Designing a minibinder against a Leuconostoc universal stress protein

The surface covered on this universal stress protein from Leuconostoc consisted of an exposed stretch of beta strand and the helices flanking it, with charged side chains scattered among hydrophobic ones. An 81-residue minibinder lay across it with two helices. All structures and binding effects described here came from computational prediction, and none was measured at the bench.

Target sequence: MAYKNILVAIDGSDVSNVLIKKAVEFAPQAHLDILTVVDTRSGGYFGTVVMNDDIIYQMEQDAEKVINKAYEYAKSLGHDNTDVHVRFGSPKQVIAREFPKDHNSDLIVVGKTGLSPLQRVMAGTVPAFVIQVADMDVLVMR

Starting binder: MEEEIEKVINNFIREARIILRSMRRTIEELEEAIEELEEEGSEEAEERVEELIQKLADLVRELRVTVKFFIKRIINILEEQ

Folding the sequences together gives this model.
Amino acid sequence: MAYKNILVAIDGSDVSNVLIKKAVEFAPQAHLDILTVVDTRSGGYFGTVVMNDDIIYQMEQDAEKVINKAYEYAKSLGHDNTDVHVRFGSPKQVIAREFPKDHNSDLIVVGKTGLSPLQRVMAGTVPAFVIQVADMDVLVMR
Amino acid sequence: MEEEIEKVINNFIREARIILRSMRRTIEELEEAIEELEEEGSEEAEERVEELIQKLADLVRELRVTVKFFIKRIINILEEQ
């Protein structure tokens, strides 16, 4: 059976378009949900934080640019069955649990972002968590 | 054109309903968490209330972005005429 609802999780890097193109090529008949998550949970002591609203708003504006470019890229590939989303919270939890549940995702596409051991420690936690936790198929792009 | 606008409206309504449903659930959980805080006064109860307030703030931001995308898409379609 072919995949019906594919979640493509992106961060706006050069890899984002590679993920989108691979998803379109892999399942051209599927609905694509392209998602970026603004991390609002990594500030302050004990996980409680009073974040400056101007900082969050700037991150929101950046995320809007990311998903607008992603939408236009998918459209340029001829894939019209595409929606784009910005979510706020914990990237791990949104990508692995919340979004797939709300949108009936049957495939999650994520990238591997580690170029060095130090970067891999910080960048690699989302793909590793998604693989361990998600209830559906996961495709990790190198 | 009219078919394209209808799709954009339907997508917006669907996404808005998902967000609003999450907000309602979060408010219900917050009511329960406030009762626990009043009864127990524990640090864990305080943290739960703070988490739910942050989640509600995130959902407000999600709704704002969703409305902005809807408006932008409608304007783009109308300008293509």
């Amino acid at each position: 059976m072919a995949y019906k609802n594919i979640l493509v999780a992106i961060d706006g890097s050069d890899v984002s378009n590679v993920l989108i193109k691979k998803a379109v090529e892999f399942a051209p008949q599927a609905h694509l949900d392209i998602l970026t998550v603004v991390d609002t949970r990594s500030g302050g002591y004990f996980g409680t934080v009073v974040m400056n609203d101007d900082i969050i708003y700037q991150m929101e504006q950046d995320a809007e640019k990311v998903i607008n470019k992603a939408y236009e890229y998918a459209k340029s590939l001829g894939h019209d069955n595409t929606d784009v989303h910005v979510r706020f919270g914990s990237p791990k939890q949104v990508i692995a649990r919340e979004f797939p549940k709300d949108h009936n995702s049957d495939l999650i596409v994520v990238g591997k972002t580690g170029l060095s051991p130090l970067q891999r420690v910080m960048a690699g936690t989302v793909p590793a968590f998604v693989i361990q936790v998600a209830d559906m198929d996961v495709l990790v792009m190198r | 054109m009219e078919e394209e606008i209808e799709k954009v409206i339907n997508n917006f309504i669907r996404e808005a309903r998902i967000i609003l449903r999450s907000m309602r659930r979060t408010i219900e959980e917050l009511e329960e968490a406030i009762e626990e805080l009043e009864e127990e006064g524990s640090e864990e109860a305080e943290e739960r209330v703070e988490e739910l307030i942050q989640k509600l703030a995130d959902l407000v931001r999600e709704l704002r972005v969703t409305v902005k995308f809807f408006i932008k898409r409608i304007i783009n379609i109308l300008e293509e005429q």

At the start, the binder's first helix met target Asp83, His85 and Arg87 on the strand, plus nearby Asp102 and His103. Its second helix ran from target Thr40 and Arg41, past Phe88 and Val86, to Ile67 and Tyr71. A script chose the edits, and each mutant was made from and compared with the incumbent, the best design so far.

The first mutant combined Lys7Arg, Glu50Gln and Arg73Leu, and was predicted to be advantageous. In the binder's second helix, Leu73 gave up arginine's hydrogen bond to target Tyr71 but still rested against the ring, a reasonable place for a nonpolar side chain. Arg7 just reached target Asp80, Gln50 made no lasting contact, and binder Glu4 gained a salt bridge to target Lys75. No edit could be credited alone, and all three were carried forward.

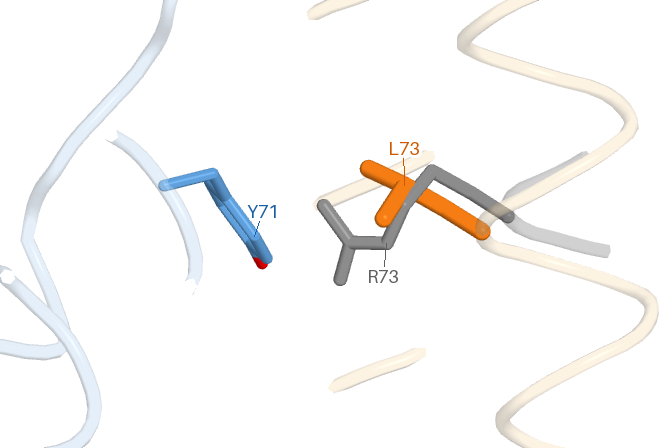
Arg73Leu beside target Tyr71, with the old side chain gray, the new one orange and the target blue. Only one of the repeated predictions is pictured each time, with dashes for its possible hydrogen bonds; a bond that most other predictions lack is treated as absent in the text.

Ile18Tyr, Val65His and Phe69Val together gave much lower predicted affinity. Ile18 had leaned on target Asp102 and His103, Val65 had covered target Val86 and Phe88, and Phe69 had sat against target Tyr71 and Val84. The mutant could not be placed reliably, so a disrupted hydrophobic fit was only an inference.

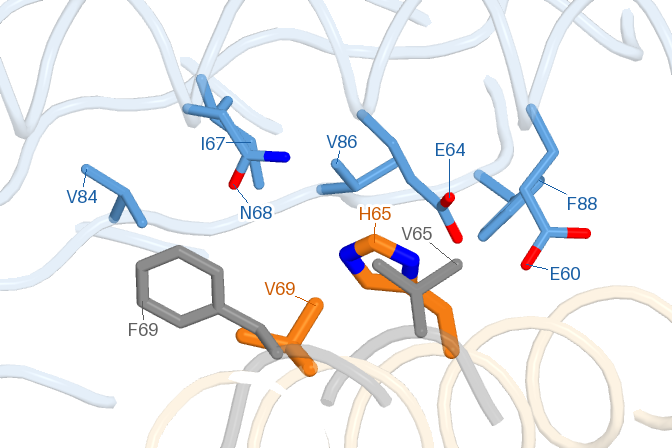
Val65His and Phe69Val among target Glu64, Ile67, Val84, Val86 and Phe88.

Glu15Lys, alone in the first helix, raised predicted affinity. The glutamate had formed a salt bridge with target Arg87 and hydrogen bonds with His85 and His103. Lysine instead lay along target Asp83 and His85, paired with the Asp83 carboxylate and hydrogen-bonded to the Val84 backbone. A long, positive donor apparently suited this acidic stretch of strand. This mutant became the incumbent.

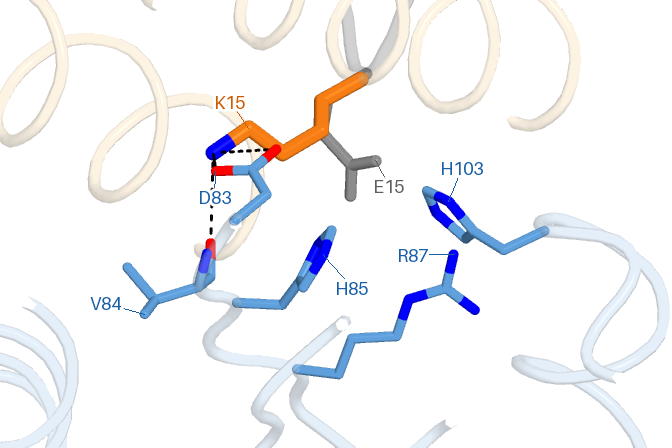
Glu15Lys with target Asp83, Val84, His85, Arg87 and His103.

The combination of Arg7Ala, Ile18Met and Glu62Tyr was predicted to be severely damaging. Ala7 no longer reached target Asp80, while Met18 kept isoleucine's partners. In the second helix, Tyr62 still touched target Arg87 but could not reproduce glutamate's salt bridge, a plausible contributor to the drop.

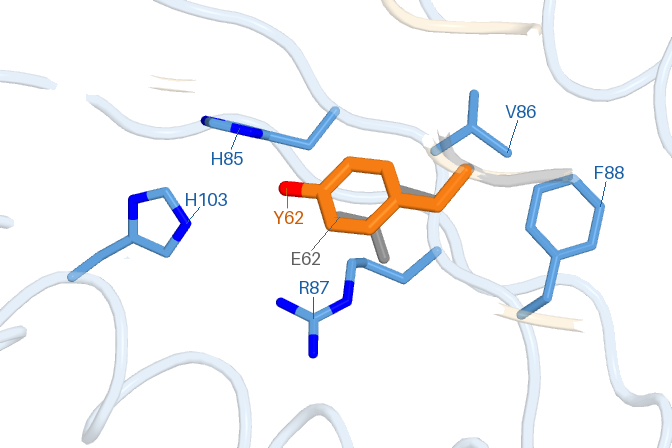
Glu62Tyr near target His85, Val86, Arg87 and Phe88.

With Lys15Leu, Glu62Gly and Phe69Tyr, predicted affinity fell sharply. No dependable binding arrangement emerged. The edits removed the charges that had paired with target Asp83 and Arg87, and glycine tends to destabilize a helix, so there were several possible causes besides the new hydroxyl at binder position 69.

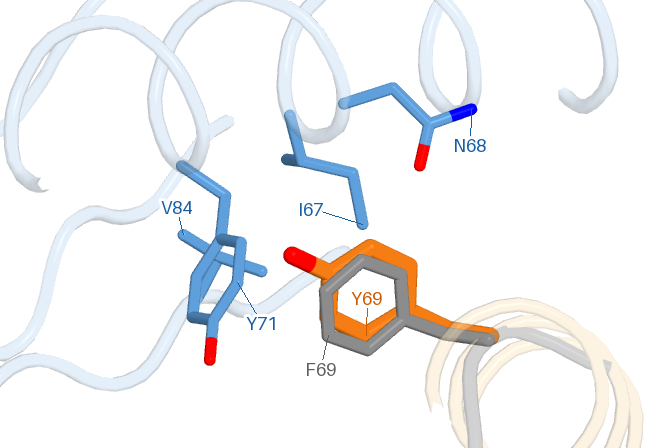
Phe69Tyr, overlaid on the incumbent's pose, with target Ile67, Asn68, Tyr71 and Val84.

A mutant carrying Ile18Leu, Glu62Ile and Phe69Leu had far lower predicted affinity. Leu18 retained the old contacts, but Ile62 lay against target Arg87 and Phe88 without a salt bridge. Where Phe69 had spanned target Ile67, Asn68, Tyr71 and Val84, leucine reached only Ile67, suggesting that hydrophobicity alone did not replace the broad ring.

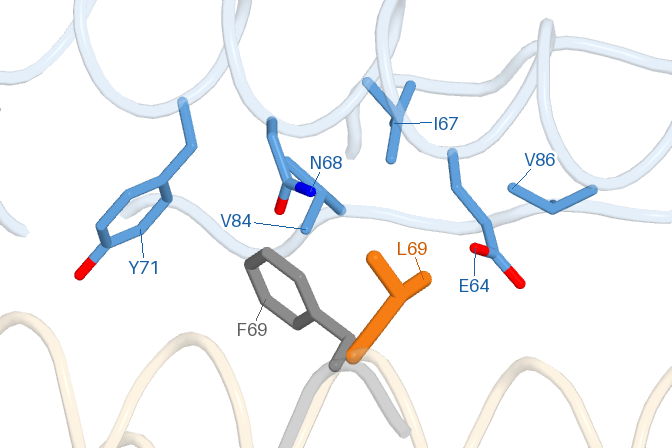
Phe69Leu among target Ile67, Asn68, Tyr71 and Val84.

Asn11Leu, Gln54Glu and Arg64Leu were predicted to be very damaging as a set. Leu11 stayed against target Asp83, and Glu54 only grazed target Arg41 despite their opposite charges. Leu64 lost both the salt bridge to target Glu60 and the packing against Tyr57. Binder Arg14 also lost its pairing with target Asp83, so the cost may have been spread over both helices.

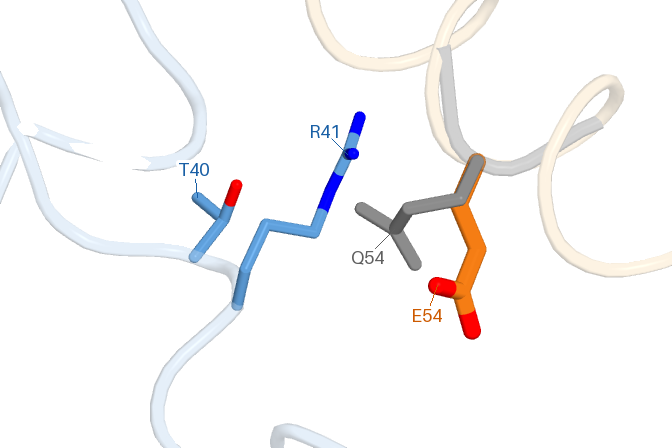
Gln54Glu beside target Thr40 and Arg41.

Predicted affinity was lower for Arg14Lys, Asp58Ser and Phe69Tyr. Arg14 had linked target His31, Asp33 and Asp83, whereas lysine merely brushed target His103. Ser58 kept contact with target Phe88 but lost aspartate's hydrogen bond to Thr40 and salt bridge to Arg41. Tyr69 gained a hydrogen bond to target Asn68 and left Tyr71. The lost polar contacts probably outweighed the new one.

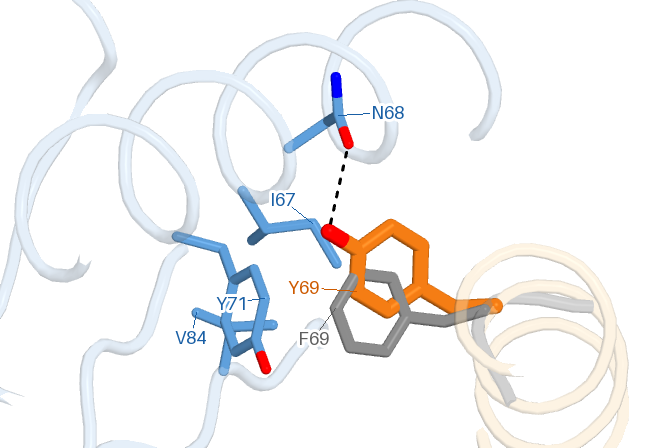
Phe69Tyr with target Ile67, Asn68, Tyr71 and Val84.

Next came Asp58Asn, Val65Phe and Lys72Gly, which were predicted to be damaging. Neutral Asn58 preserved the hydrogen bond to target Thr40 but not the bridge to Arg41. The larger Phe65 exchanged target Glu60 and Phe88 for Ile67 and His85, and Gly72 lost target Asn68. Binder Phe69 came away from target Ile67 and Asn68, perhaps crowded by the new ring one turn away.

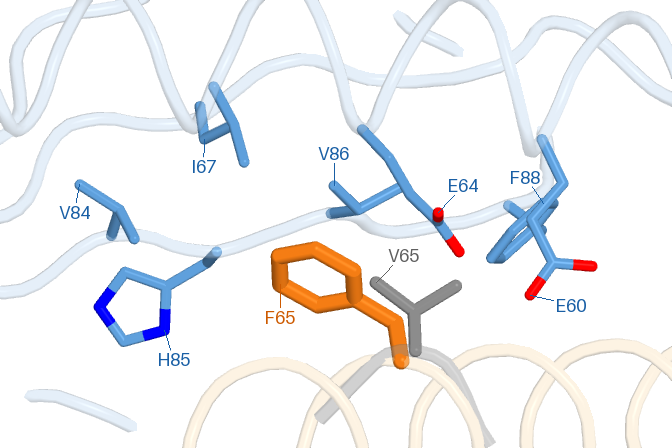
Val65Phe among target Glu60, Glu64, Ile67, His85, Val86 and Phe88.

Glu62Ala by itself lowered predicted affinity. Glutamate had packed against target Arg87 and paired with its charge, while alanine made only glancing contact with Val86, Arg87 and Phe88 on that strand. As a single edit, this gave more direct support to the idea that the salt bridge mattered.

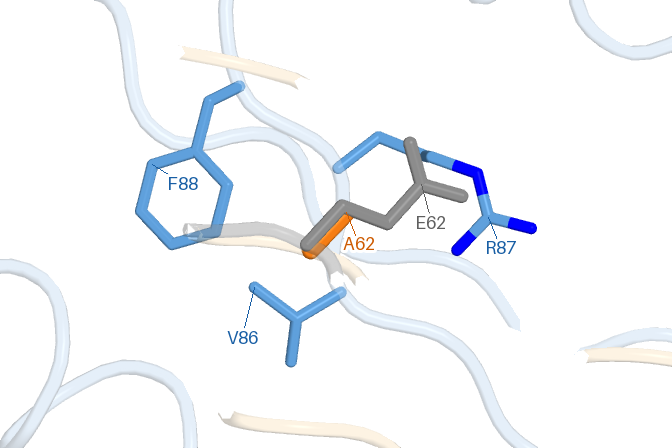
Glu62Ala facing target Val86, Arg87 and Phe88.

Arg7Asn, Val65Asn and Lys72Gln were jointly predicted to be damaging. Asn7 and Gln72 lost touch with target Asp80 and Asn68, respectively. Asn65 hydrogen-bonded to target Glu64 and stayed on Val86, but no longer covered Glu60 or Phe88. A polar amide was probably a poorer match than valine for that partly greasy patch.

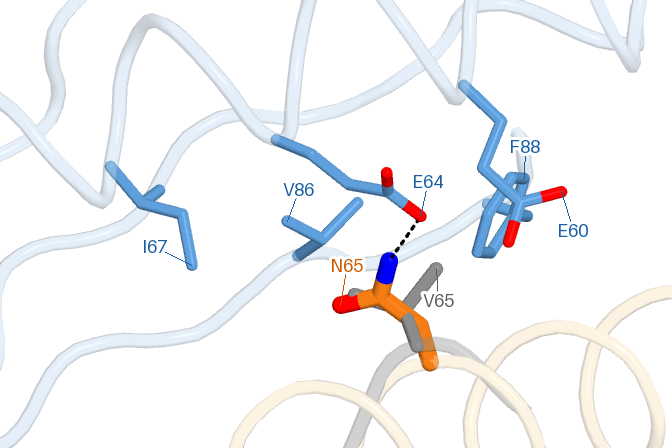
Val65Asn with target Glu60, Glu64, Val86 and Phe88.

For Glu4Tyr, Arg61Phe and Phe69Glu, predicted affinity was far lower. The complex was too uncertain for new contacts to be read. The edits removed the charges behind the Glu4 bridge to target Lys75 and the Arg61 bridge to target Asp53, and put a carboxylate where Phe69 had occupied a largely nonpolar site. Any of these could have hurt.

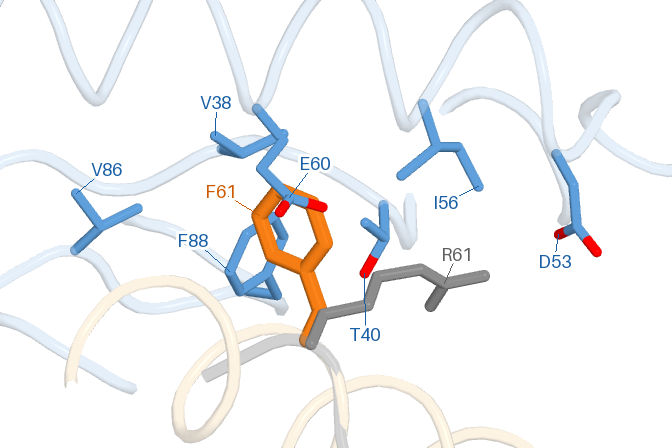
Arg61Phe, overlaid on the incumbent's pose, near target Asp53, Ile56, Glu60 and Phe88.

The mutant with Arg7Lys, Arg14Tyr and Glu62Ala was predicted to be highly damaging. Lys7 left target Asp80, Tyr14 traded arginine's polar network for packing against target His103, and Ala62 touched target Arg87 without a charge to offer. Binder Lys15 also lost its bridge to target Asp83. New links from binder Ser22 and Arg25 to target Asp102 evidently did not compensate.

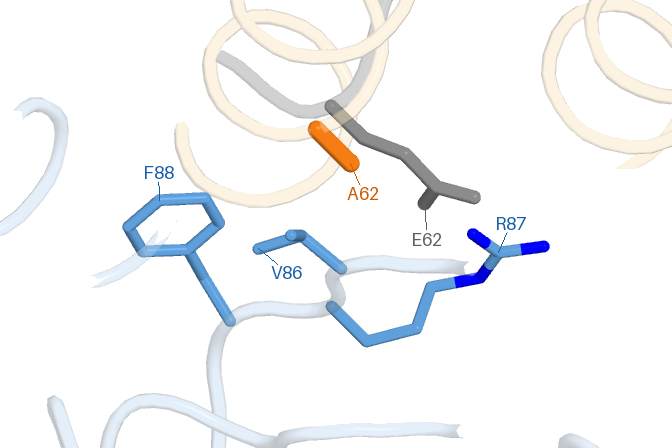
Glu62Ala alongside target Val86, Arg87 and Phe88.

On its own, Arg7Lys was predicted to be tolerated, with essentially no change. The contact with Asp80, in a target loop, disappeared, which suggested that it contributed little and that the previous mutant's drop owed more to its other edits. The incumbent kept Arg7.

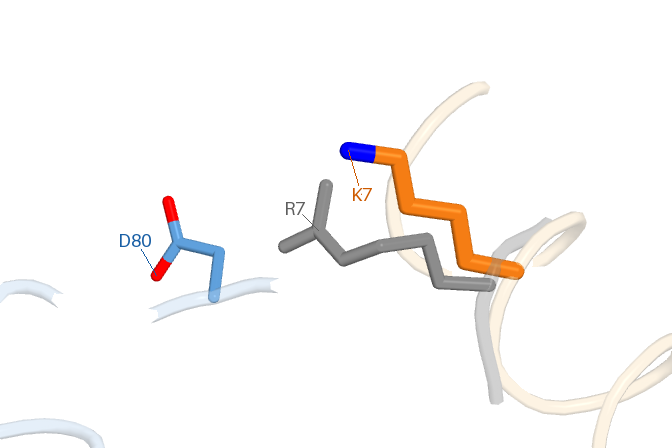
Arg7Lys near target Asp80.

Arg7Ser, Ile18Val and Glu62Phe brought a steep fall in predicted affinity. The binder found no convincing position on the target. Shorter side chains had replaced those touching target Asp80, Asp102 and His103, and a neutral ring had replaced the acid facing target Arg87, but their effects could not be separated.

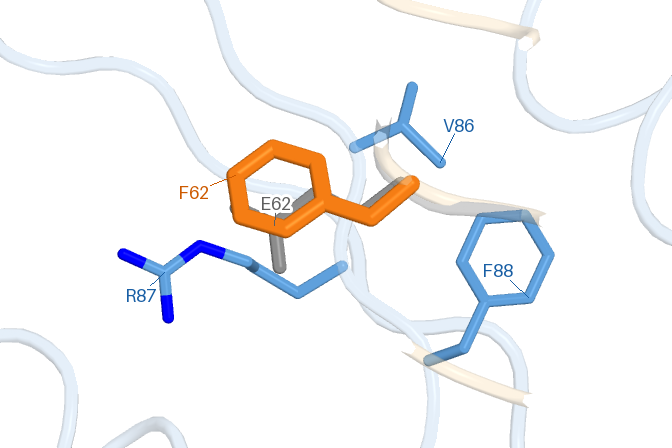
Glu62Phe with target Val86, Arg87 and Phe88.

The single edit Phe69Asn was predicted to be severely damaging. The ring had filled the space between target Ile67, Asn68 and Tyr71 on the helix and Val84 on the strand, whereas asparagine held no stable contact at all. Binder Lys72 also came off target Asn68. This pointed to Phe69 as a hydrophobic anchor.

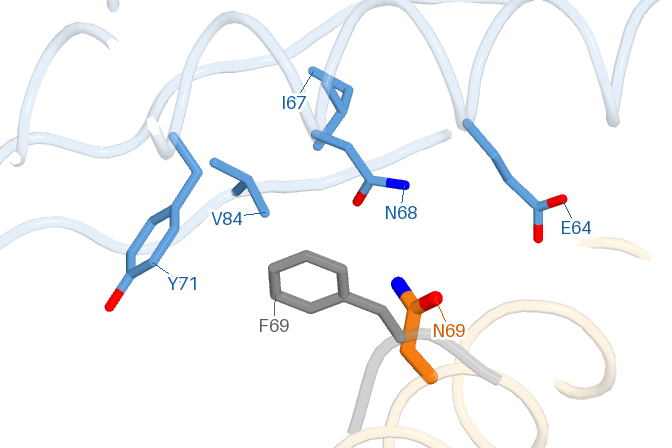
Phe69Asn among target Ile67, Asn68, Tyr71 and Val84.

Glu62Leu alone left predicted affinity much lower. Leucine packed against target Arg87 and Phe88 without the salt bridge, and binder Asn11 and Lys15 lost their packing with target Asp83. Since the cost exceeded that of alanine, nonpolar bulk here may have disturbed the binder's seating as well as removing the charge.

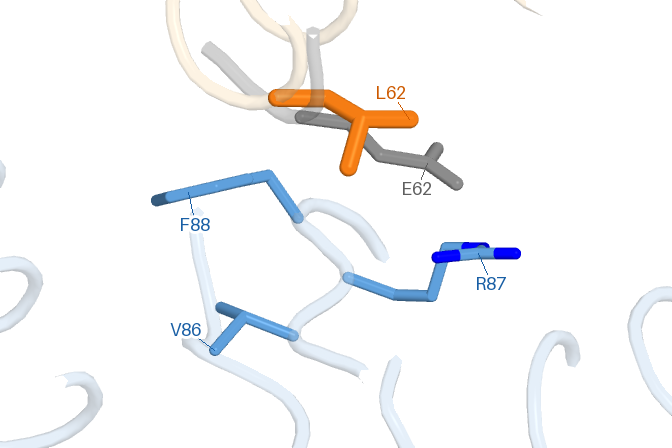
Glu62Leu facing target Val86, Arg87 and Phe88.

Combining Arg14Trp, Lys55Leu and Arg61Lys was predicted to be strongly damaging. There was no trustworthy pose to explain why. Lys55 had only skimmed target Arg41, so suspicion fell on the arginines: Arg14 had bridged target Asp33 and Asp83, and Arg61 had paired with target Asp53 while lying on Ile56 and Phe88.

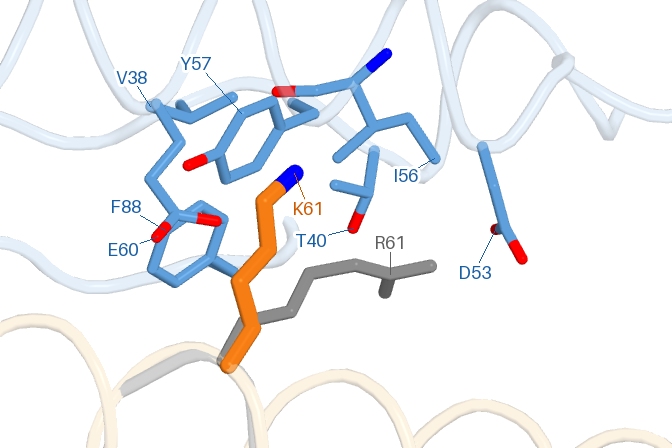
Arg61Lys, overlaid on the incumbent's pose, with target Asp53, Ile56, Tyr57 and Phe88.

Predicted affinity dropped greatly with Arg14Ile, Glu62Ser and Arg64Glu. Ile14 lost hold of the target, and Ser62 exchanged the salt bridge to target Arg87 for a hydrogen bond to the Phe88 backbone. The binder's new Glu64 sat close to target Glu60, likely turning attraction into repulsion. The binder shifted, and its Arg61 lost the bridge to target Asp53.

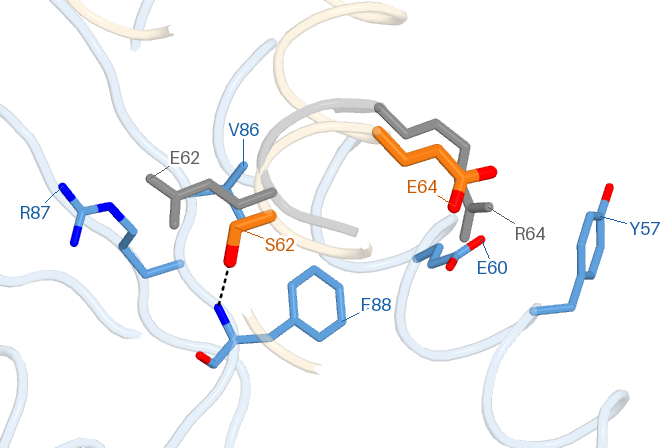
Glu62Ser and Arg64Glu with target Tyr57, Glu60, Arg87 and Phe88.

The best design overall was the third mutant, carrying Lys7Arg, Glu15Lys, Glu50Gln and Arg73Leu. Its predicted affinity was far higher than that of the starting binder, and its interface was modelled with confidence.

Final binder: MEEEIERVINNFIRKARIILRSMRRTIEELEEAIEELEEEGSEEAEERVQELIQKLADLVRELRVTVKFFIKLIINILEEQ

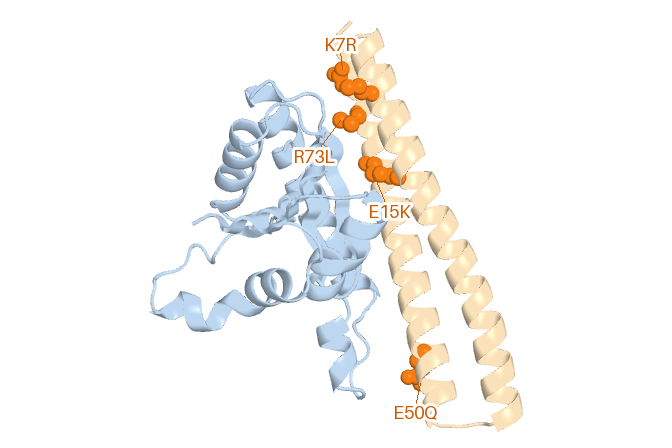
The final complex, with the target pale blue, the binder pale orange and side chains that differ from the start as orange spheres.

Against this target, the predictions favored hydrophobic packing surrounded by matched charges. The clearest evidence came from single edits, which supported lysine at binder position 15 for target Asp83 and the Val84 backbone, glutamate at 62 for target Arg87, and phenylalanine at 69 between target Ile67, Tyr71 and Val84.

Combined edits gave more tentative support to a compact hydrophobic valine at binder position 65, leucine at 73 against target Tyr71, and aspartate at 58 for target Thr40 and Arg41. They likewise favored keeping arginines at binder positions 14, 61 and 64, facing the target's acidic Asp33, Asp83, Asp53 and Glu60. Binder position 7 accepted either arginine or lysine. The changes the predictions argued against were replacing the acid at 62, especially with a bulky nonpolar residue, putting a small or polar side chain at 69, and stripping or reversing the positive charges opposite the target's carboxylates.